# Substitutions in a minibinder against a Flavobacteriales globin

The target was a globin from Flavobacteriales: MQHNFENTLYEKLGESKIKALVDAFYERVYQDPVLIPLFNNDITEIKDKQFRFLTQFLGGPQLYIEKYGPPRMRMRHMPHKIDQKAMVCWLACMKEAIATLDISEDLGTELYHKFPQLAHHMVNS

The starting design was a 91-residue minibinder: MTYKEQFSELVERLRNAKSDEEYERVGEELVEFIEYLHDEKGMSYKDIIYILSTVDFGGDVEATMMAGHAVSKASGDPEVYALFMRAKNQQ

A model of the two together, with the target as the first chain:
């Protein structure tokens, strides 16, 4: 009965650290020559969308569905155009952004391991 | 079929949906099955969440979020989403 102590990553991090992660990530994206052509829209809107997605994905409030409806299951039709160089750069930016958070090394490692599958969604949507 | 097996079939249909319309329809079927288990079979939402959390989602992020959404929608309780995500993390 007392063995359900494991909190979600949202509960371990909190809203402020997830917002800080998004800020640190996009600061790096907008300095990366491989990634910058992929992000040519309003950075405020992009950051809000990703904050909502990460919050919900990590087990927090359903902020993404609240604004955008159910997450789409759509792979890009004919996904032969997924740029592996962009994926590698994306993950590197995320790893560096996580390293800026005031969190333990173990928590940072746990958080990073959620992103390889997410990168496909976040690059192609 | 067991309840777990019925959930597994719904999750497989969700993961394999070919259109947004099919995806949303399967999501509603998931809500309806959860409601059936609670309203007709008398299962608590905690027991329903546990069973659904044991299903293999194949690492499908969107299907996992949709399943948590479905339990939240069926129960009318937004806090149930977090409970599902905790249960899923312990599998």
């Amino acid at each position: 009965m007392q063995h359900n102590f494991e909190n979600t990553l949202y509960e371990k991090l909190g809203e402020s650290k997830i917002k800080a992660l998004v800020d640190a990530f996009y600061e790096r994206v907008y300095q990366d020559p491989v990634l910058i052509p992929l992000f040519n829209n309003d950075i405020t809107e992009i950051k809000d969308k990703q904050f909502r997605f990460l919050t919900q994905f990590l087990g927090g409030p359903q902020l993404y569905i609240e604004k955008y409806g159910p997450p789409r299951m759509r792979m890009r039709h004919m996904p032969h155009k997924i740029d592996q160089k962009a994926m590698v750069c994306w993950l590197a930016c995320m790893k560096e952004a996580i390293a800026t958070l005031d969190i333990s090394e173990d928590l940072g490692t746990e958080l990073y391991h959620k992103f390889p599958q997410l990168a496909h969604h976040m690059v192609n949507s | 079929m067991t309840y777990k097996e019925q959930f597994s079939e719904l999750v497989e249909r969700l993961r394999n949906a070919k259109s947004d319309e099919e995806y949303e329809r399967v999501g509603e079927e998931l809500v309806e099955f959860i409601e059936y288990l609670h309203d007709e079979k008398g299962m608590s939402y905690k027991d329903i969440i546990y069973i659904l959390s044991t299903v293999d989602f194949g690492g499908d992020v969107e299907a996992t979020m949709m399943a948590g959404h479905a339990v939240s929608k069926a129960s009318g309780d937004p806090e149930v989403y977090a409970l599902f995500m905790r249960a899923k993390n312990q599998q």

All structures and outcomes here were computed rather than measured, with each effect inferred from how the predicted interface of one design scored against that of another.

1. Changing binder Tyr81 to Gln and Arg86 to Lys gave a mutant that scored below the starting design. In helix 5, Tyr81 had lain against target Gln56, Gly59 and Gln62 and hydrogen-bonded to the Gln56 backbone, whereas the glutamine reached only Gln62. Lys86 preserved the salt bridge to target Glu11. The missing ring is therefore the likelier cause, although the two substitutions were not separated.

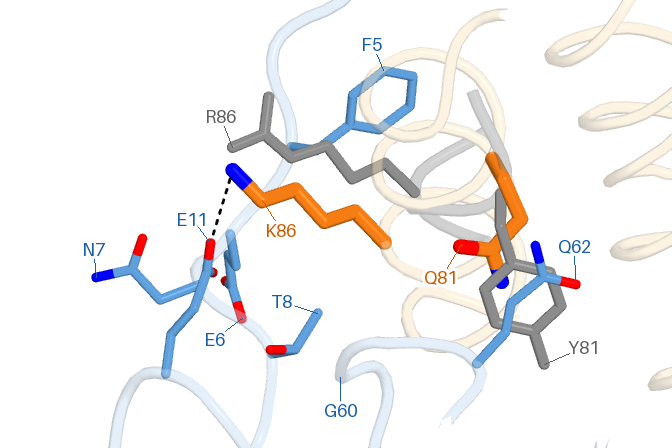
Binder Tyr81 to Gln and Arg86 to Lys, with old side chains in gray, new ones in orange, and target residues including Phe5, Thr8, Glu11 and Gln62 in blue. Only one of the repeated predictions is pictured each time, with dashes for its possible hydrogen bonds; only those that persist from model to model count as bonds in the text.

2. Predicted affinity was also lower with binder Met66 to Thr and Ala82 to His. Met66, in helix 4, had rested on target Pro70, while the shorter threonine only grazed Pro71. In helix 5, His82 added a hydrogen bond to the backbone of target Gly59, which the alanine had scarcely reached. Either lost packing or added bulk could have been responsible.

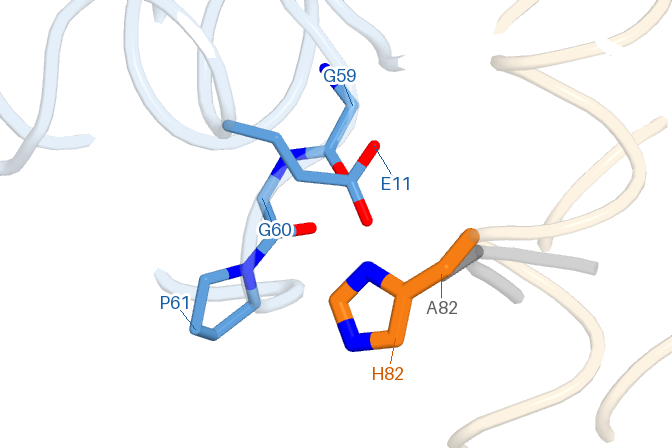
Binder Ala82 to His beside target Glu11, Gly59, Gly60 and Pro61.

3. Binder Tyr23 to Phe with Glu24 to Val scored about level with the starting design. Both sit in helix 2. Phe23 stayed on target Pro71 but let go of Met73, and Val24 traded a salt bridge with target Arg72 for nonpolar contact with Pro70. That salt bridge was apparently dispensable, or its loss was offset by new contacts, which included some near the target's N terminus.

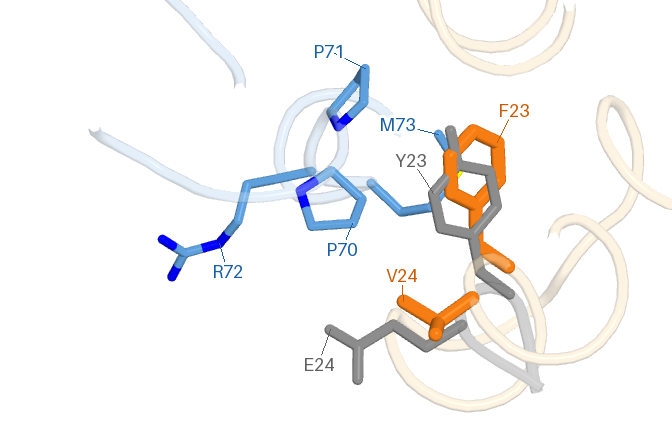
Binder Tyr23 to Phe and Glu24 to Val along target Pro70 to Met73.

4. On its own, binder Tyr23 to Phe left predicted affinity essentially unchanged. The tyrosine had leaned on target Pro71 and Met73, and the phenylalanine merely brushed Pro71. The hydroxyl and the closer packing thus seemed to contribute little.

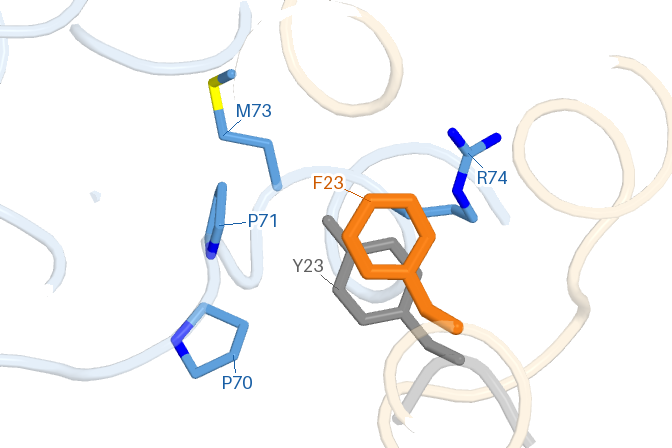
Binder Tyr23 to Phe near target Pro70, Pro71, Met73 and Arg74.

5. Combining binder Tyr23 to Phe with Lys46 to Glu produced a mutant that scored above the starting design and became the running best. Phe23 lay on target Pro71. In helix 3, Lys46 had lacked a consistent partner, but Glu46 settled against target His3. Since Phe23 alone had been neutral, the gain points to Glu46. Lys46 had also reached His3 in the third mutant without a net benefit, so the acidic charge may be what suited the target's N-terminal segment.

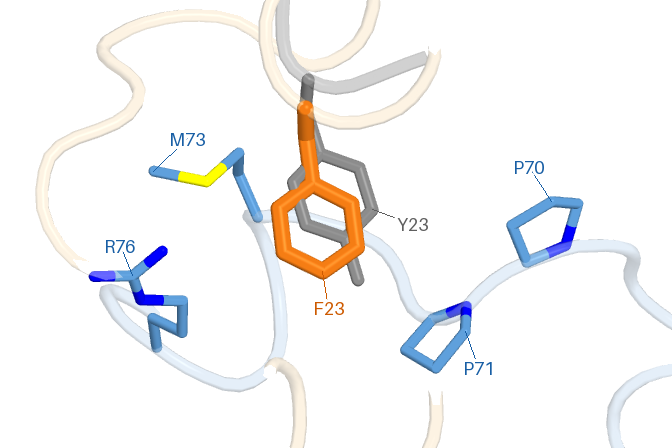
Binder Tyr23 to Phe with target Pro70, Pro71, Met73 and Arg76.

6. Binder Ser19 to Lys and Met66 to Phe together scored much the same as the new running best and were not kept. Lys19, in a loop, made only glancing contact with target Arg76, a residue of like charge. Phe66 took over the methionine's place on target Pro70, apparently exchanging one adequate hydrophobic contact for another.

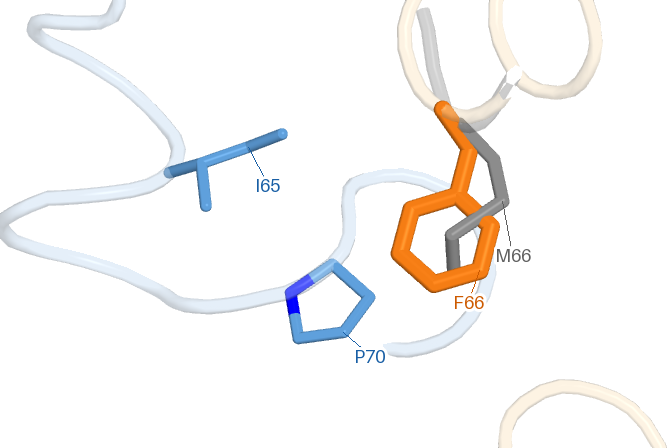
Binder Met66 to Phe next to target Ile65 and Pro70.

7. Predicted affinity hardly moved with binder Asp60 to Gln. This loop aspartate had formed a salt bridge with target Arg76, while the neutral glutamine just skimmed target His121. Nearby packing shifted too, with binder Met65 leaving target Phe57 and Pro71 for Met75. Surface salt bridges often yield little once desolvation is paid for, which may explain the tolerance.

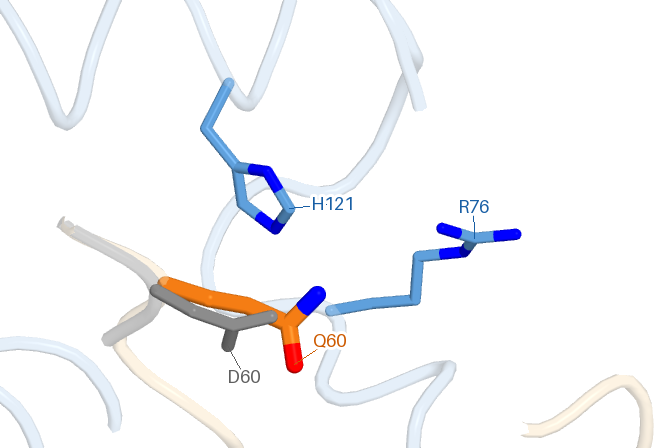
Binder Asp60 to Gln with target Arg76 and His121.

8. The mutant carrying binder Met66 to Gln and Gln90 to Ser scored on a par with the running best. Gln66 only lightly touched target Ile65, Pro70 and Pro71. At the end of helix 5, Ser90 replaced packing against target Phe5 with a hydrogen bond to the backbone of Glu6. The effects may have cancelled, or both may have been small.

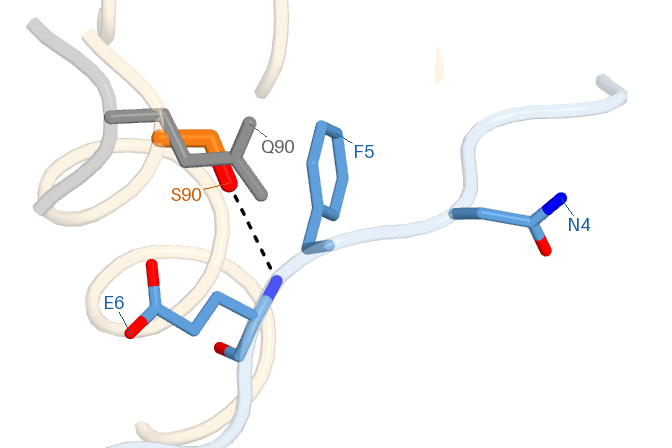
Binder Gln90 to Ser beside target Asn4, Phe5 and Glu6.

9. With binder His69 to Thr, predicted affinity was lower. From helix 4, both side chains hydrogen-bonded to target Gln62 and lay against Ile65, so the contacts do not explain the drop. A β-branched threonine is less comfortable in a helix and covers less surface than an imidazole, but either reason is conjecture.

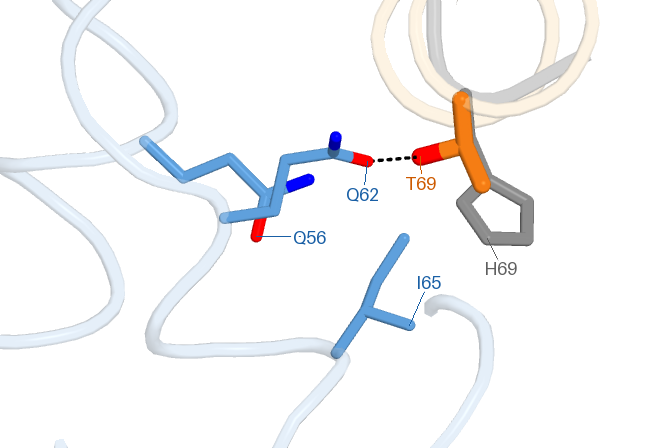
Binder His69 to Thr among target Gln56, Gln62 and Ile65.

10. Binder Glu46 to Lys, paired with Met85 to Phe, scored below the running best. The restored lysine hydrogen-bonded to target Gln2 instead of resting on His3. In helix 5, Phe85 kept the methionine's contact with target Gly59 and extended to Phe57. The result agreed with the earlier preference for glutamate at position 46, though the bulkier ring may have had its own cost.

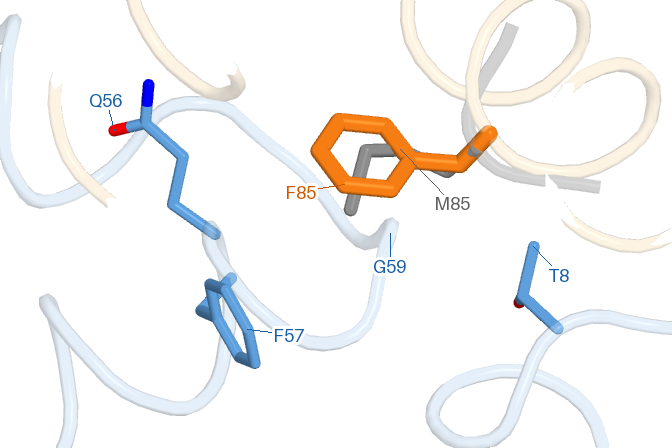
Binder Met85 to Phe facing target Thr8, Gln56, Phe57 and Gly59.

11. Binder Pro78 to Asn and Arg86 to Asp made predicted affinity far lower. Position 78, in helix 5, remained at the fringe of target Gln62. Arg86 had stretched along target Phe5, Asn7 and Thr8 and formed a salt bridge with Glu11, but Asp86 touched only Thr8. Binder Tyr50 and Ala87 also came away from target Phe5. A short acid near Glu11 was probably the main problem, although removing the proline was not tested separately.

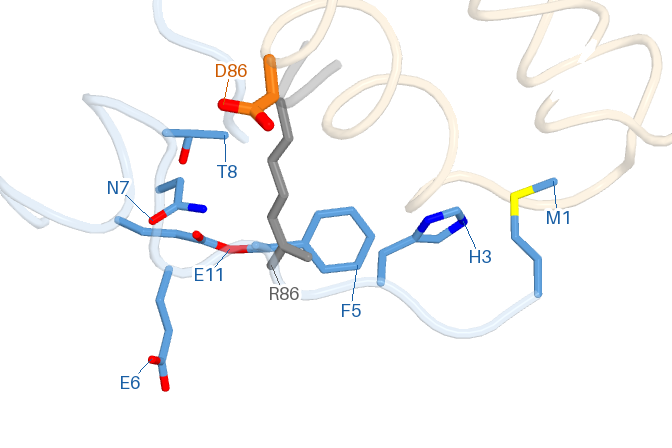
Binder Arg86 to Asp by the target's N-terminal segment, including Phe5, Asn7, Thr8 and Glu11.

12. The mutant with binder Met65 to Arg and Ala87 to Leu scored far below the running best. Met65 had projected from helix 4 into a largely hydrophobic site formed by target Phe53, Gln56, Phe57 and Pro71, and Ala87, in helix 5, had sat against target Phe5. The mutant could not be placed reliably on the target, so its contacts are unknown. Burying a charge among aromatic rings is a plausible cause, but Leu87 may have contributed.

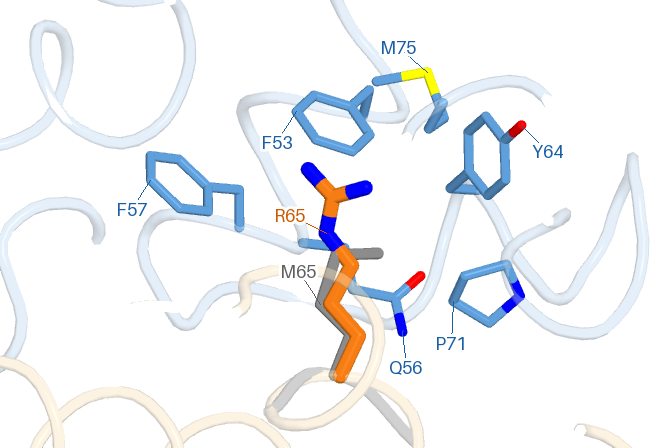
Binder Met65 to Arg, superimposed on the earlier design's pose, amid target Phe53, Gln56, Phe57, Tyr64, Pro71 and Met75.

13. Binder Tyr81 to Ser with Ala87 to Leu also gave much lower predicted affinity. Ser81 hydrogen-bonded to target Gln62 but lost the tyrosine's packing and its bond to the Gln56 backbone, and binder Met65 slipped off target Gln56 and Phe57. Leu87 still touched target Phe5, while binder Tyr50 no longer did. As in the first mutant, removing Tyr81 coincided with looser Met65 packing, suggesting that the ring helped seat the binder. Leu87 remains suspect too, since both mutants containing it fell sharply.

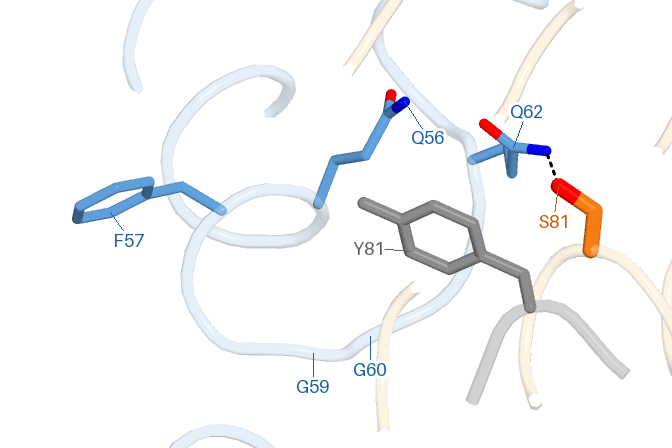
Binder Tyr81 to Ser against target Gln56, Phe57, Gly59, Gly60 and Gln62.

14. Predicted affinity was higher with binder Glu62 to Asp and Val80 to Ala, and both were carried forward. Glu62, in helix 4, had touched target Pro71 and formed a salt bridge with Arg76. The shorter aspartate gave up that bridge, nestled against target Pro71, Arg72 and Met73, and hydrogen-bonded to the Met73 backbone. Binder Asp20 also gained a salt bridge with target Arg72. Met73 begins a target helix, where free backbone amides welcome a carboxylate, so Asp62 may have acted as a cap. Position 80 had no persistent target contact before or after, though alanine could have steadied helix 5.

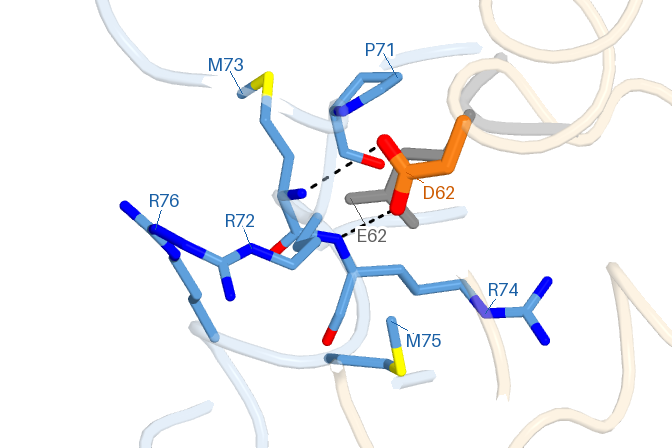
Binder Glu62 to Asp along target Pro71 to Arg76.

15. Binder Glu24 to Val scored about even with the running best and was left behind. In this background the glutamate already lay against target Pro70, and the valine did the same. As in the third mutant, charge at this position seemed to matter little.

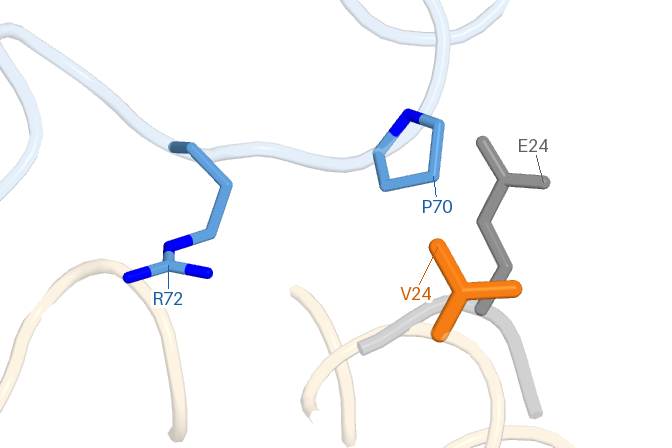
Binder Glu24 to Val near target Pro70 and Arg72.

16. Binder Met66 to Tyr scored above the running best and was kept. The methionine had covered target Pro70, whereas the tyrosine spanned Pro70 and Pro71, and aromatic rings stack well on prolines. Yet Phe66 had brought no gain, so aromaticity alone may not suffice. The hydroxyl could matter, as could the background, since phenylalanine was tried alongside Lys19 and before Asp62 was present.

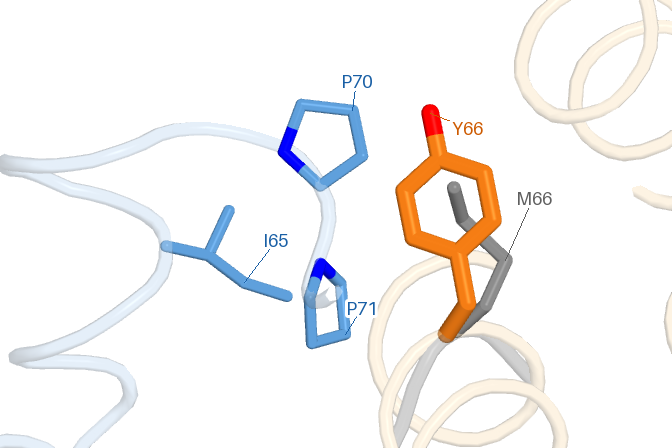
Binder Met66 to Tyr with target Ile65, Pro70 and Pro71.

This last mutant was the best design overall, scoring far above the start with a confidently predicted interface. It carried Tyr23 to Phe, Lys46 to Glu, Glu62 to Asp, Met66 to Tyr and Val80 to Ala.

Its sequence was: MTYKEQFSELVERLRNAKSDEEFERVGEELVEFIEYLHDEKGMSYEDIIYILSTVDFGGDVDATMYAGHAVSKASGDPEAYALFMRAKNQQ

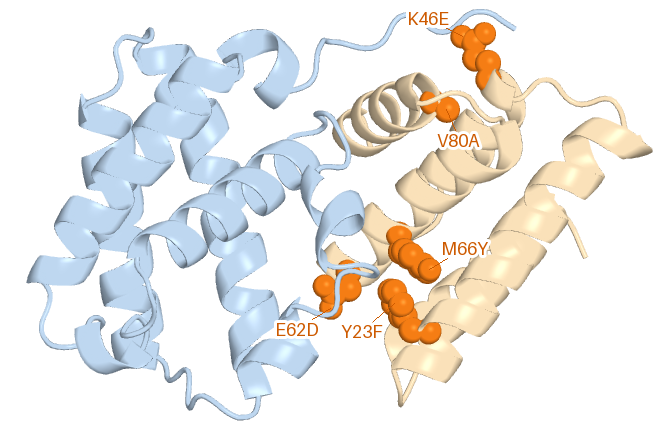
The final complex, with the target in pale blue, the binder in pale orange and the side chains that differ from the start as orange spheres.

The predictions favored an interface carried by binder helices 4 and 5. In helix 4, that meant hydrophobic Val61 (never varied) and Met65 against target Phe53 and Phe57, a short acid at 62 to meet the backbone of target Met73 and Arg74, tyrosine at 66 across target Pro70 and Pro71, and histidine rather than threonine at 69. In helix 5, they favored tyrosine at 81 over target Gln56, Gly59 and Gln62, and a long basic side chain at 86 reaching target Glu11. From helix 3, glutamate was preferred to lysine at 46, beside target His3.

Binder positions 19, 23, 24 and 60 tolerated the substitutions tried, even where a salt bridge was lost. The predictions argued most strongly against a positive charge at 65, an acid at 86, a small polar residue at 81 and possibly leucine at 87, with the caution that each was seen only alongside a second substitution.